Biochemist: The binder covers a mostly helical surface of a UPF0033 domain-containing protein from Actinomycetes, along with an adjoining loop.

The target is: MSGADESEVVDARGERCPLPVIRLARRVAERPHLRFVTVLATDPAAAHDVPAWCRMRGHRFVEARAEDGHTAYVVEVVRPSRPAAGP

The starting 70-residue minibinder is: SRFEELVRRAYRLVEEIYRLGAREAAEIALDEIREIERKYRSGRYRDAERDIKYLIRMLTTLRRRLEEQQ

A model of the two together, with the target as the first chain:
């Protein structure tokens, strides 16, 4: 079964800035098929850090959802399309 | 140049973070610096400068957090 891991959750609740973004960055780097990541965070700095990281890496910040006891930050991972020609 | 100075600061922060025991975080940050350097070499100077300044602020905060835990 391929494609089952296109969306993942990174649980960074209880971790202070900048650890939620560090964990996000690692997960995206480790998972080449990942299209969406939801980061769960309690540190209010994540509200600035996650969108800033998305801008830095060229990903899309989708939304922040307030949930019970934390905020869920939804990121769409943007990767290059398959190249029409290689080097 | 100003960008090269900022990059050197970022690498020093990575070294300090590594010494403080956060090896995985240091390796992730190193990859981030390299991507910012690639952006600079591709002619995106303002973008790279903005990004390296943001990364320095993040790494400075991380170093402080790690020092609090020592």
């Amino acid at each position: 079964m391929s494609g089952a891991d296109e969306s993942e959750v990174v649980d960074a609740r209880g971790e202070r800035c900048p650890l939620p973004v560090i964990r996000l960055a690692r997960r995206v780097a480790e998972r080449p098929h990942l299209r969406f990541v939801t980061v769960l965070a309690t540190d209010p700095a994540a509200a600035h850090d996650v969108p800033a990281w998305c801008r830095m890496r060229g990903h899309r910040f989708v939304e922040a959802r307030a949930e019970d006891g934390h905020t869920a930050y939804v990121v769409e991972v943007v990767r290059p399309s398959r190249p029409a020609a290689g080097p | 140049s100003r960008f090269e100075e900022l990059v050197r600061r970022a690498y020093r922060l990575v070294e300090e973070i590594y010494r403080l025991g956060a090896r995985e975080a240091a390796e992730i940050a190193l990859d981030e610096i390299r991507e910012i350097e690639r952006k600079y070499r591709s002619g995106r100077y303002r973008d790279a400068e903005r990004d390296i300044k943001y990364l320095i602020r993040m790494l400075t905060t991380l170093r402080r957090r790690l020092e609090e835990q020592q």

Structural biologist: The binder's second and third helices face that surface. Every structure and binding outcome here is computed rather than measured. Swaps are always in the binder, and the residues they touch are the target's.

Biochemist: R65 lies against the like-charged R16 and hydrogen-bonds to C17's backbone, while E68 salt-bridges R16. Hypothetically, would R65E/E68D make binding worse or better?

Structural biologist: Far worse, by prediction. No reliable pose emerges to explain why, but adding negative charge near R16 is apparently not enough.

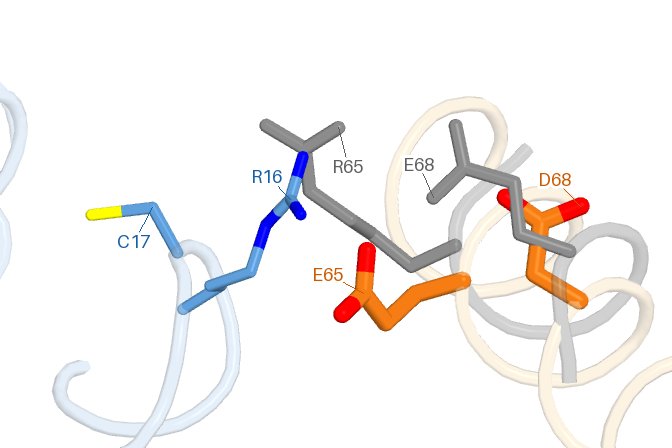
R65E/E68D beside target R16 and C17, with old side chains gray, new ones orange and target residues blue. In every panel, a dashed line is a polar contact in that particular model; the text follows the consensus of the predictions, so the two can differ.

Biochemist: E35I/R65T changes R65 again, along with E35, which rests on target R57. Is it worth pursuing?

Structural biologist: No, it is predicted to bind worse. Its placement is uncertain, and neither swap can be blamed alone.

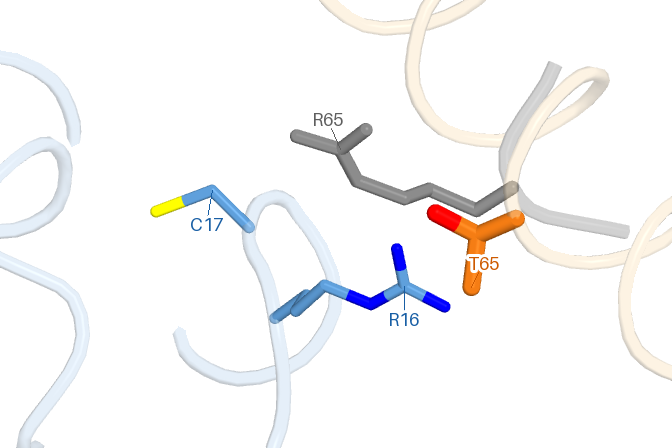
R65T beside target R16 and C17.

Biochemist: R50, like R65, sits near a target arginine, in its case R55. Would R50D/R65D bind better or worse than the start?

Structural biologist: Far worse in the model, with no dependable pose. Relieving like-charge pairs sounds attractive, but both designs with an acid at 65 fare badly.

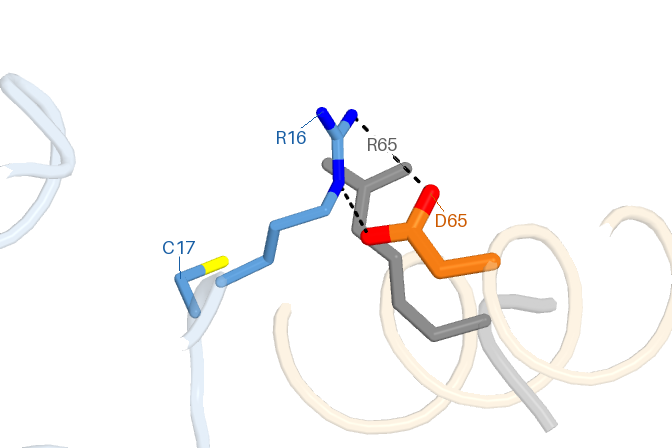
R65D beside target R16 and C17.

Biochemist: A25 grazes I22, while Y54 lies on A52 and hydrogen-bonds to D49's backbone. How does predicted affinity change with A25I/Y54H?

Structural biologist: It falls. I25 settles against I22, but H54 only brushes H48, D49, A52 and M56. The smaller, polar ring probably fills that site poorly.

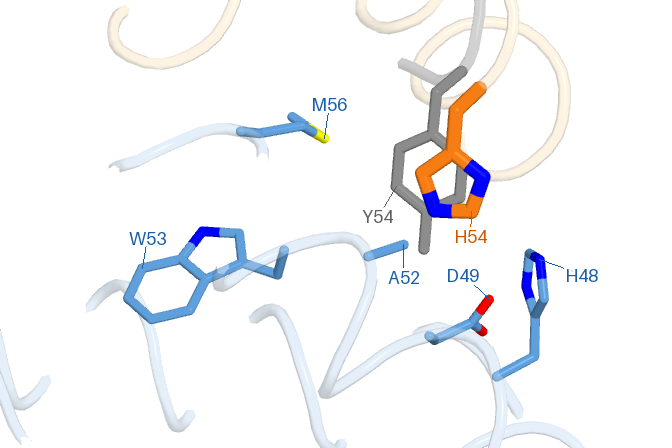
Y54H among target H48, D49, A52, W53 and M56.

Biochemist: Y54P/R65K replaces two residues that hydrogen-bond to target backbone. Would it bind any differently?

Structural biologist: Yes, far more weakly, the prediction says. There is no trustworthy pose, though proline may well disrupt the binder's third helix.

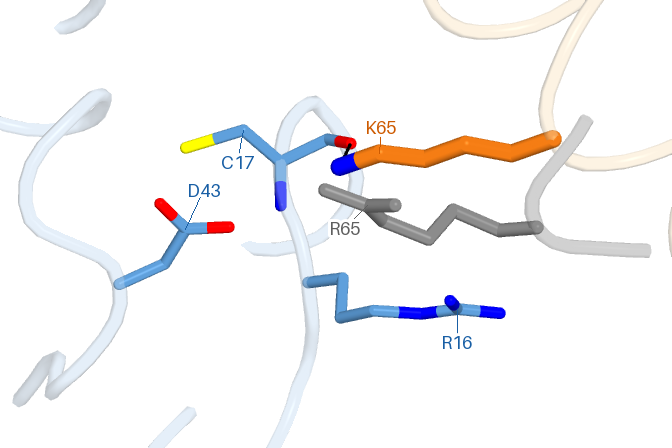
R65K near target R16, C17 and D43.

Biochemist: E24 lies along R26 and salt-bridges it, and K39 hydrogen-bonds to M56's backbone. Would E24D/K39T make binding worse or better?

Structural biologist: Worse, as modelled. D24 keeps the salt bridge without the packing, and T39 makes no lasting contact. Shorter side chains probably lack the reach.

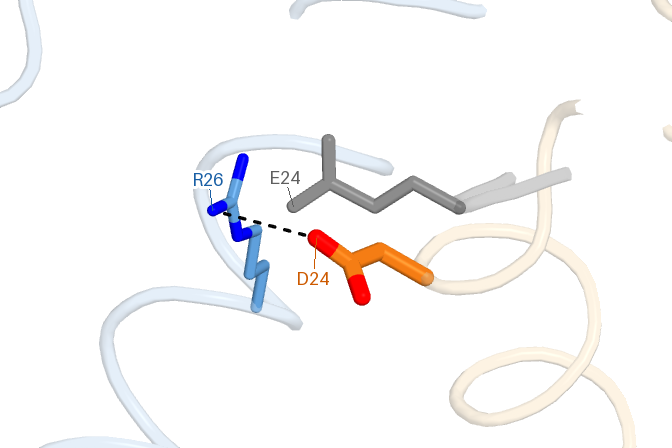
E24D beside target R26.

Biochemist: L62 rests on P18. Is L62F worth pursuing?

Structural biologist: Not in this background, where predicted binding is worse. F62 adds L19, but Y54's hydrogen bond, T61's contact with C17 and E68's salt bridge disappear. The bigger ring may shift the binder.

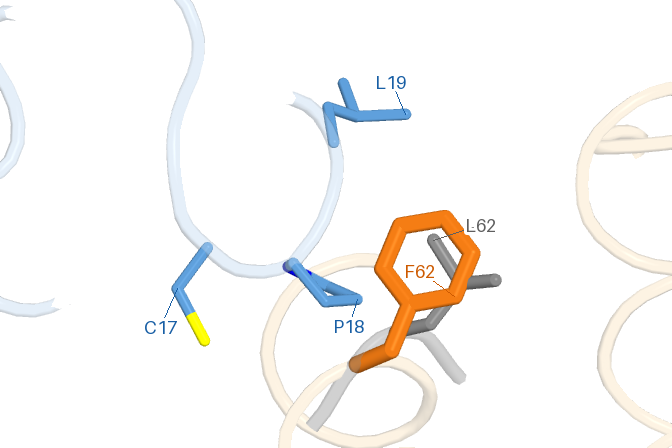
L62F beside target C17, P18 and L19.

Biochemist: Y54F removes the hydroxyl from the tyrosine that bonds to D49's backbone. Would it bind better or worse than the start?

Structural biologist: Far better, by prediction, and it becomes the incumbent, the design we build on. F54 nestles against D49, A52, W53 and M56, while binder R57 gains a hydrogen bond to target H48. Losing the hydroxyl probably lets the ring seat more snugly.

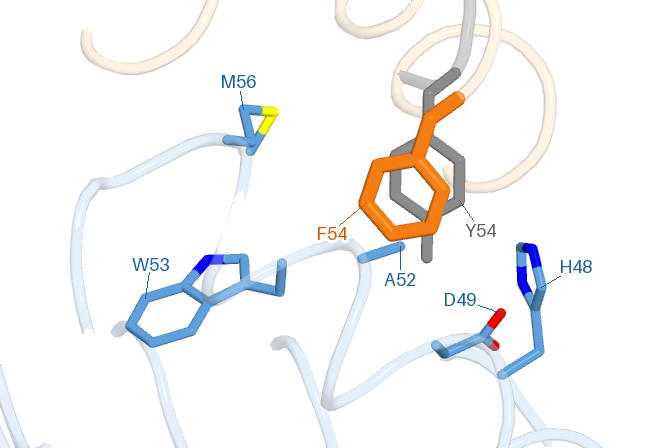
Y54F among target H48, D49, A52, W53 and M56.

Biochemist: F54K puts lysine into that same cradle. What happens to predicted affinity?

Structural biologist: It falls steeply, leaving no reliable pose. A flexible, charged chain is presumably a poor substitute for the nonpolar ring.

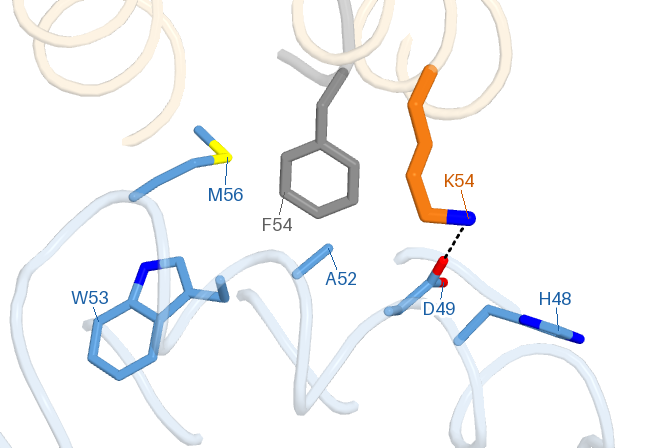
F54K among target H48, D49, A52, W53 and M56.

Biochemist: E24 pairs with R26, and L62 now touches P18 and I22. Would E24Q/L62W bind any differently from the incumbent?

Structural biologist: Yes, far more weakly in the model, which cannot place it confidently. The lost charge, tryptophan's bulk or both could be responsible.

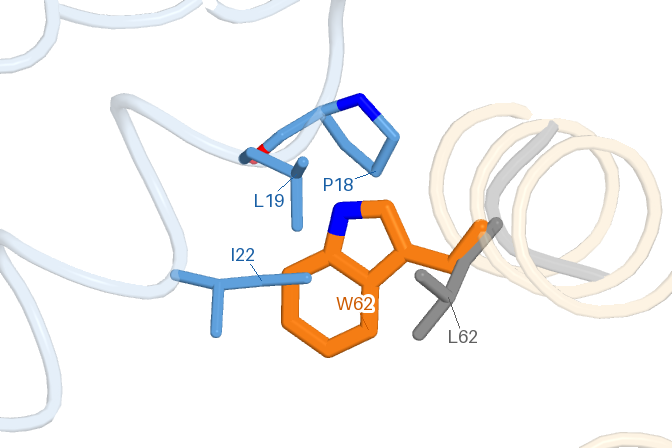
L62W laid onto the earlier design's pose, beside target P18, L19 and I22.

Biochemist: A25 now sits against I22, and R65 still meets R16 and C17. Would A25I/R65I make binding worse or better?

Structural biologist: Better, as computed, so both swaps carry forward. I25 and I65 keep contact with I22 and R16 respectively, and binder L55 gains M56, though L62 loosens. Removing repulsion while keeping nonpolar contact may help, but neither swap is tested alone.

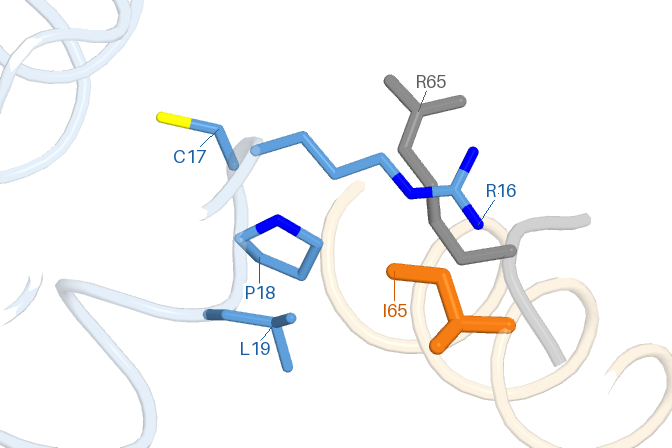
R65I beside target R16, C17, P18 and L19.

Biochemist: So L55 leans on M56, while L62 only skims P18, L19 and I22. Is L55I/L62M worth pursuing?

Structural biologist: No, it is expected to bind far worse. I55 keeps M56 and M62 engages all three neighbours, so the contacts don't explain the drop.

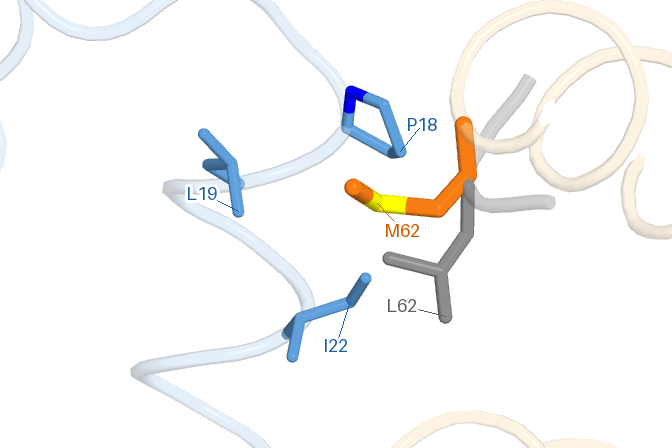
L62M beside target P18, L19 and I22.

Biochemist: F54 still contacts D49, A52, W53 and M56. Would F54Y bind better or worse than the incumbent?

Structural biologist: Far worse, by prediction. The hydrogen bond to D49's backbone returns, and the other three contacts remain. That bond probably fails to repay the cost of burying a hydroxyl.

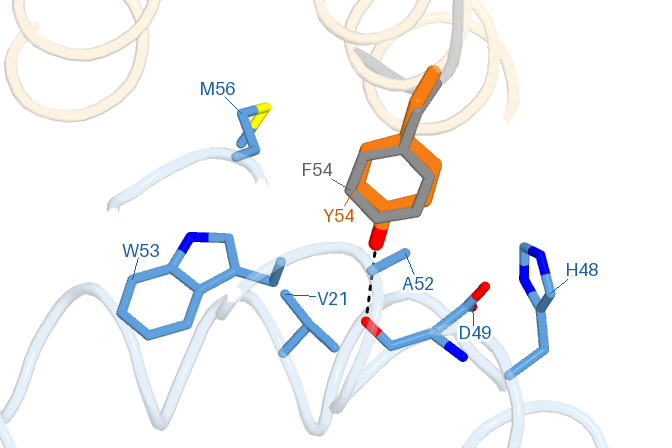
F54Y among target V21, H48, D49, A52, W53 and M56.

Biochemist: E32 hydrogen-bonds to W53 and touches target M56 and R57. E35 grazes that arginine, and L62 remains loose. How does predicted affinity respond to E32D/E35I/L62F?

Structural biologist: It rises, making this the incumbent. D32 and the unchanged binder D31 salt-bridge target R57, I35 lies against it, and F62 meets L19 and I22. L62F hurts alone in the starting design, so either its surroundings now suit it or the other swaps outweigh it.

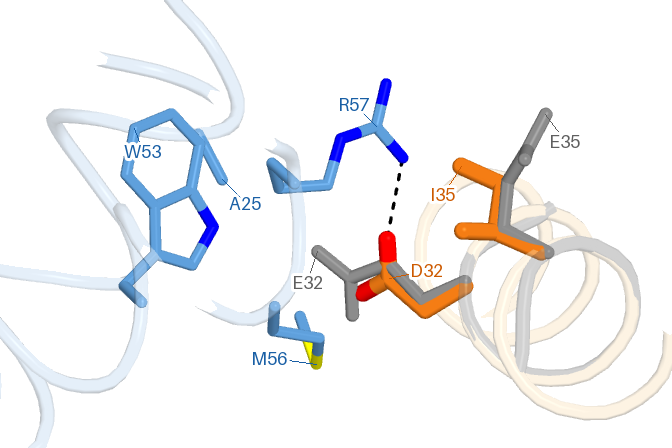
E32D/E35I near target A25, W53, M56 and R57.

Biochemist: E24 and D32 pair with target R26 and R57, and M58 covers P18, V21 and I22. Would E24I/D32S/M58I bind any differently?

Structural biologist: No, essentially the same in the model, so the incumbent stays. I24 rests on R26, S32 hydrogen-bonds to target R57, and I58 keeps only P18. Those two salt bridges may be replaceable, although opposing effects could cancel.

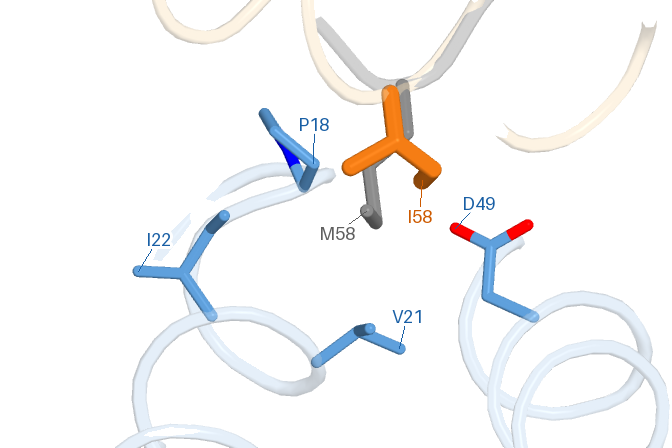
M58I near target P18, V21, I22 and D49.

Biochemist: F54 remains seated against D49, A52, W53 and M56. Would F54H make binding worse or better?

Structural biologist: Worse, as predicted. H54 loses W53 and M56, and binder R57 lets go of target H48 and D49. Aromaticity alone seems insufficient without a nonpolar face.

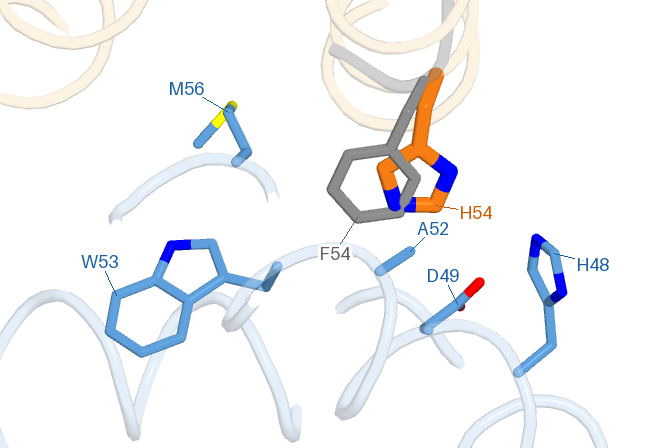
F54H among target H48, D49, A52, W53 and M56.

Biochemist: D31 salt-bridges target R57, and K39 hydrogen-bonds to the backbone of R55 and M56. Is D31Q/K39W worth pursuing?

Structural biologist: No, computed binding is far worse. Both new residues hardly reach those partners, suggesting that at least one of these polar links matters.

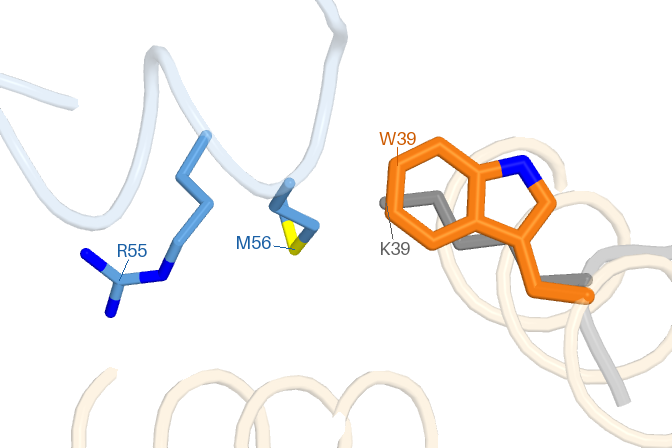
K39W beside target R55 and M56.

Biochemist: K39 holds that backbone, L55 touches M56, and I65 lies on R16 and L19. Would K39Y/L55W/I65W bind better or worse than the incumbent?

Structural biologist: Far worse, by prediction. Y39 retains a bond to M56's backbone, but W55 moves to I22, W65 merely brushes R16, and D31's salt bridge goes. Three large rings may force a poorer fit.

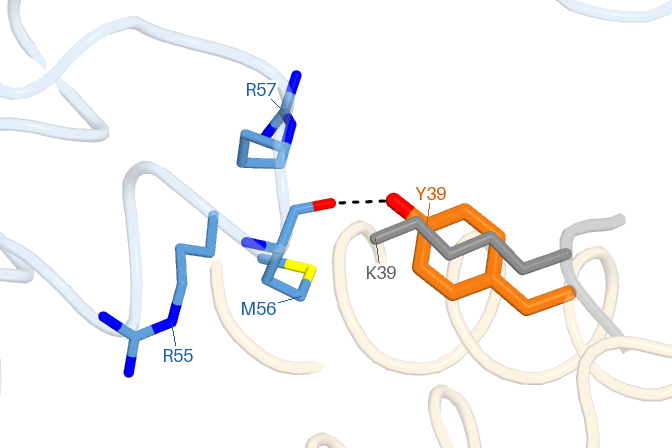
K39Y beside target R55, M56 and R57.

Biochemist: E24 lies along R26, F54 fills its cradle, and M58 spans P18, V21 and I22. What does E24D/F54K/M58L do to predicted affinity?

Structural biologist: It falls. D24 keeps the salt bridge and L58 the same partners, while K54 hydrogen-bonds to H48 and retains only A52 from the ring's contacts. Lost ring packing is a plausible cause, though not isolated here.

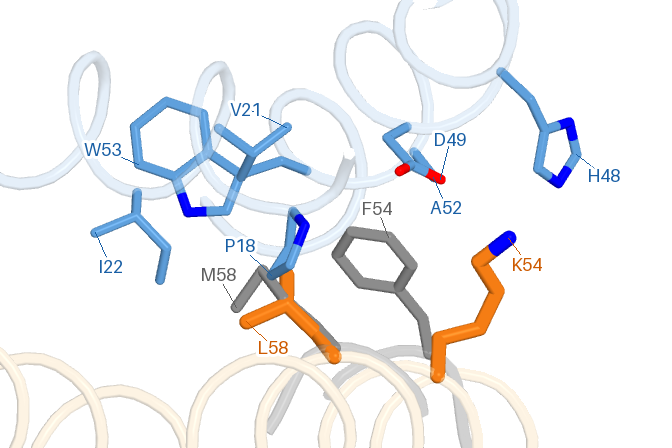
F54K/M58L among target P18, V21, I22, H48, D49, A52 and W53.

Biochemist: Which design is best overall?

Structural biologist: The one carrying A25I/E32D/E35I/Y54F/L62F/R65I, predicted to bind far better than the start, with a confidently modelled interface.

Its sequence is: SRFEELVRRAYRLVEEIYRLGAREIAEIALDDIRIIERKYRSGRYRDAERDIKFLIRMLTTFRRILEEQQ

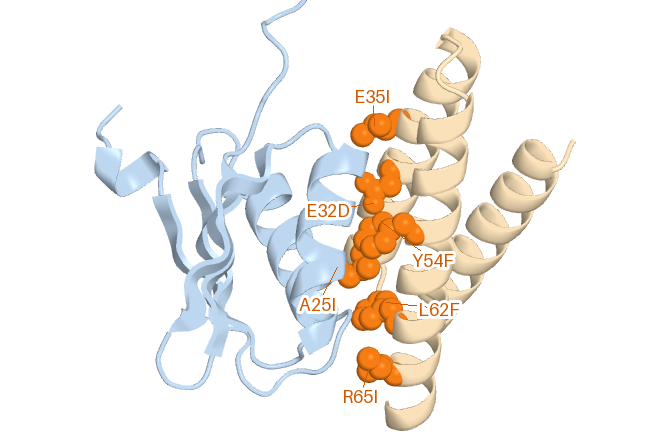
The whole final complex, with the target pale blue, the binder pale orange and side chains that differ from the start as orange spheres.

Biochemist: What does this target want from a binder?

Structural biologist: Most clearly, the predictions favor phenylalanine at binder position 54, against target D49, A52, W53 and M56. They also favor nonpolar side chains at 25, 28, 58, 62 and 65, covering the target from R16 to A29, though that evidence comes largely from contacts and combined swaps.

Around target R57, the preferred design has aspartates at 31 and 32 and isoleucine at 35. It keeps binder K39 for backbone hydrogen bonds, L55 against M56, and its own R57 for target H48 and D49. Glutamates at 24 and 68 meet target R26 and R16, although the charges at 24 and 32 appear negotiable.

The predictions argue against tyrosine, histidine or lysine at 54 and, less cleanly, against acids at 65, replacing K39, or crowding tryptophan into 39, 55, 62 or 65.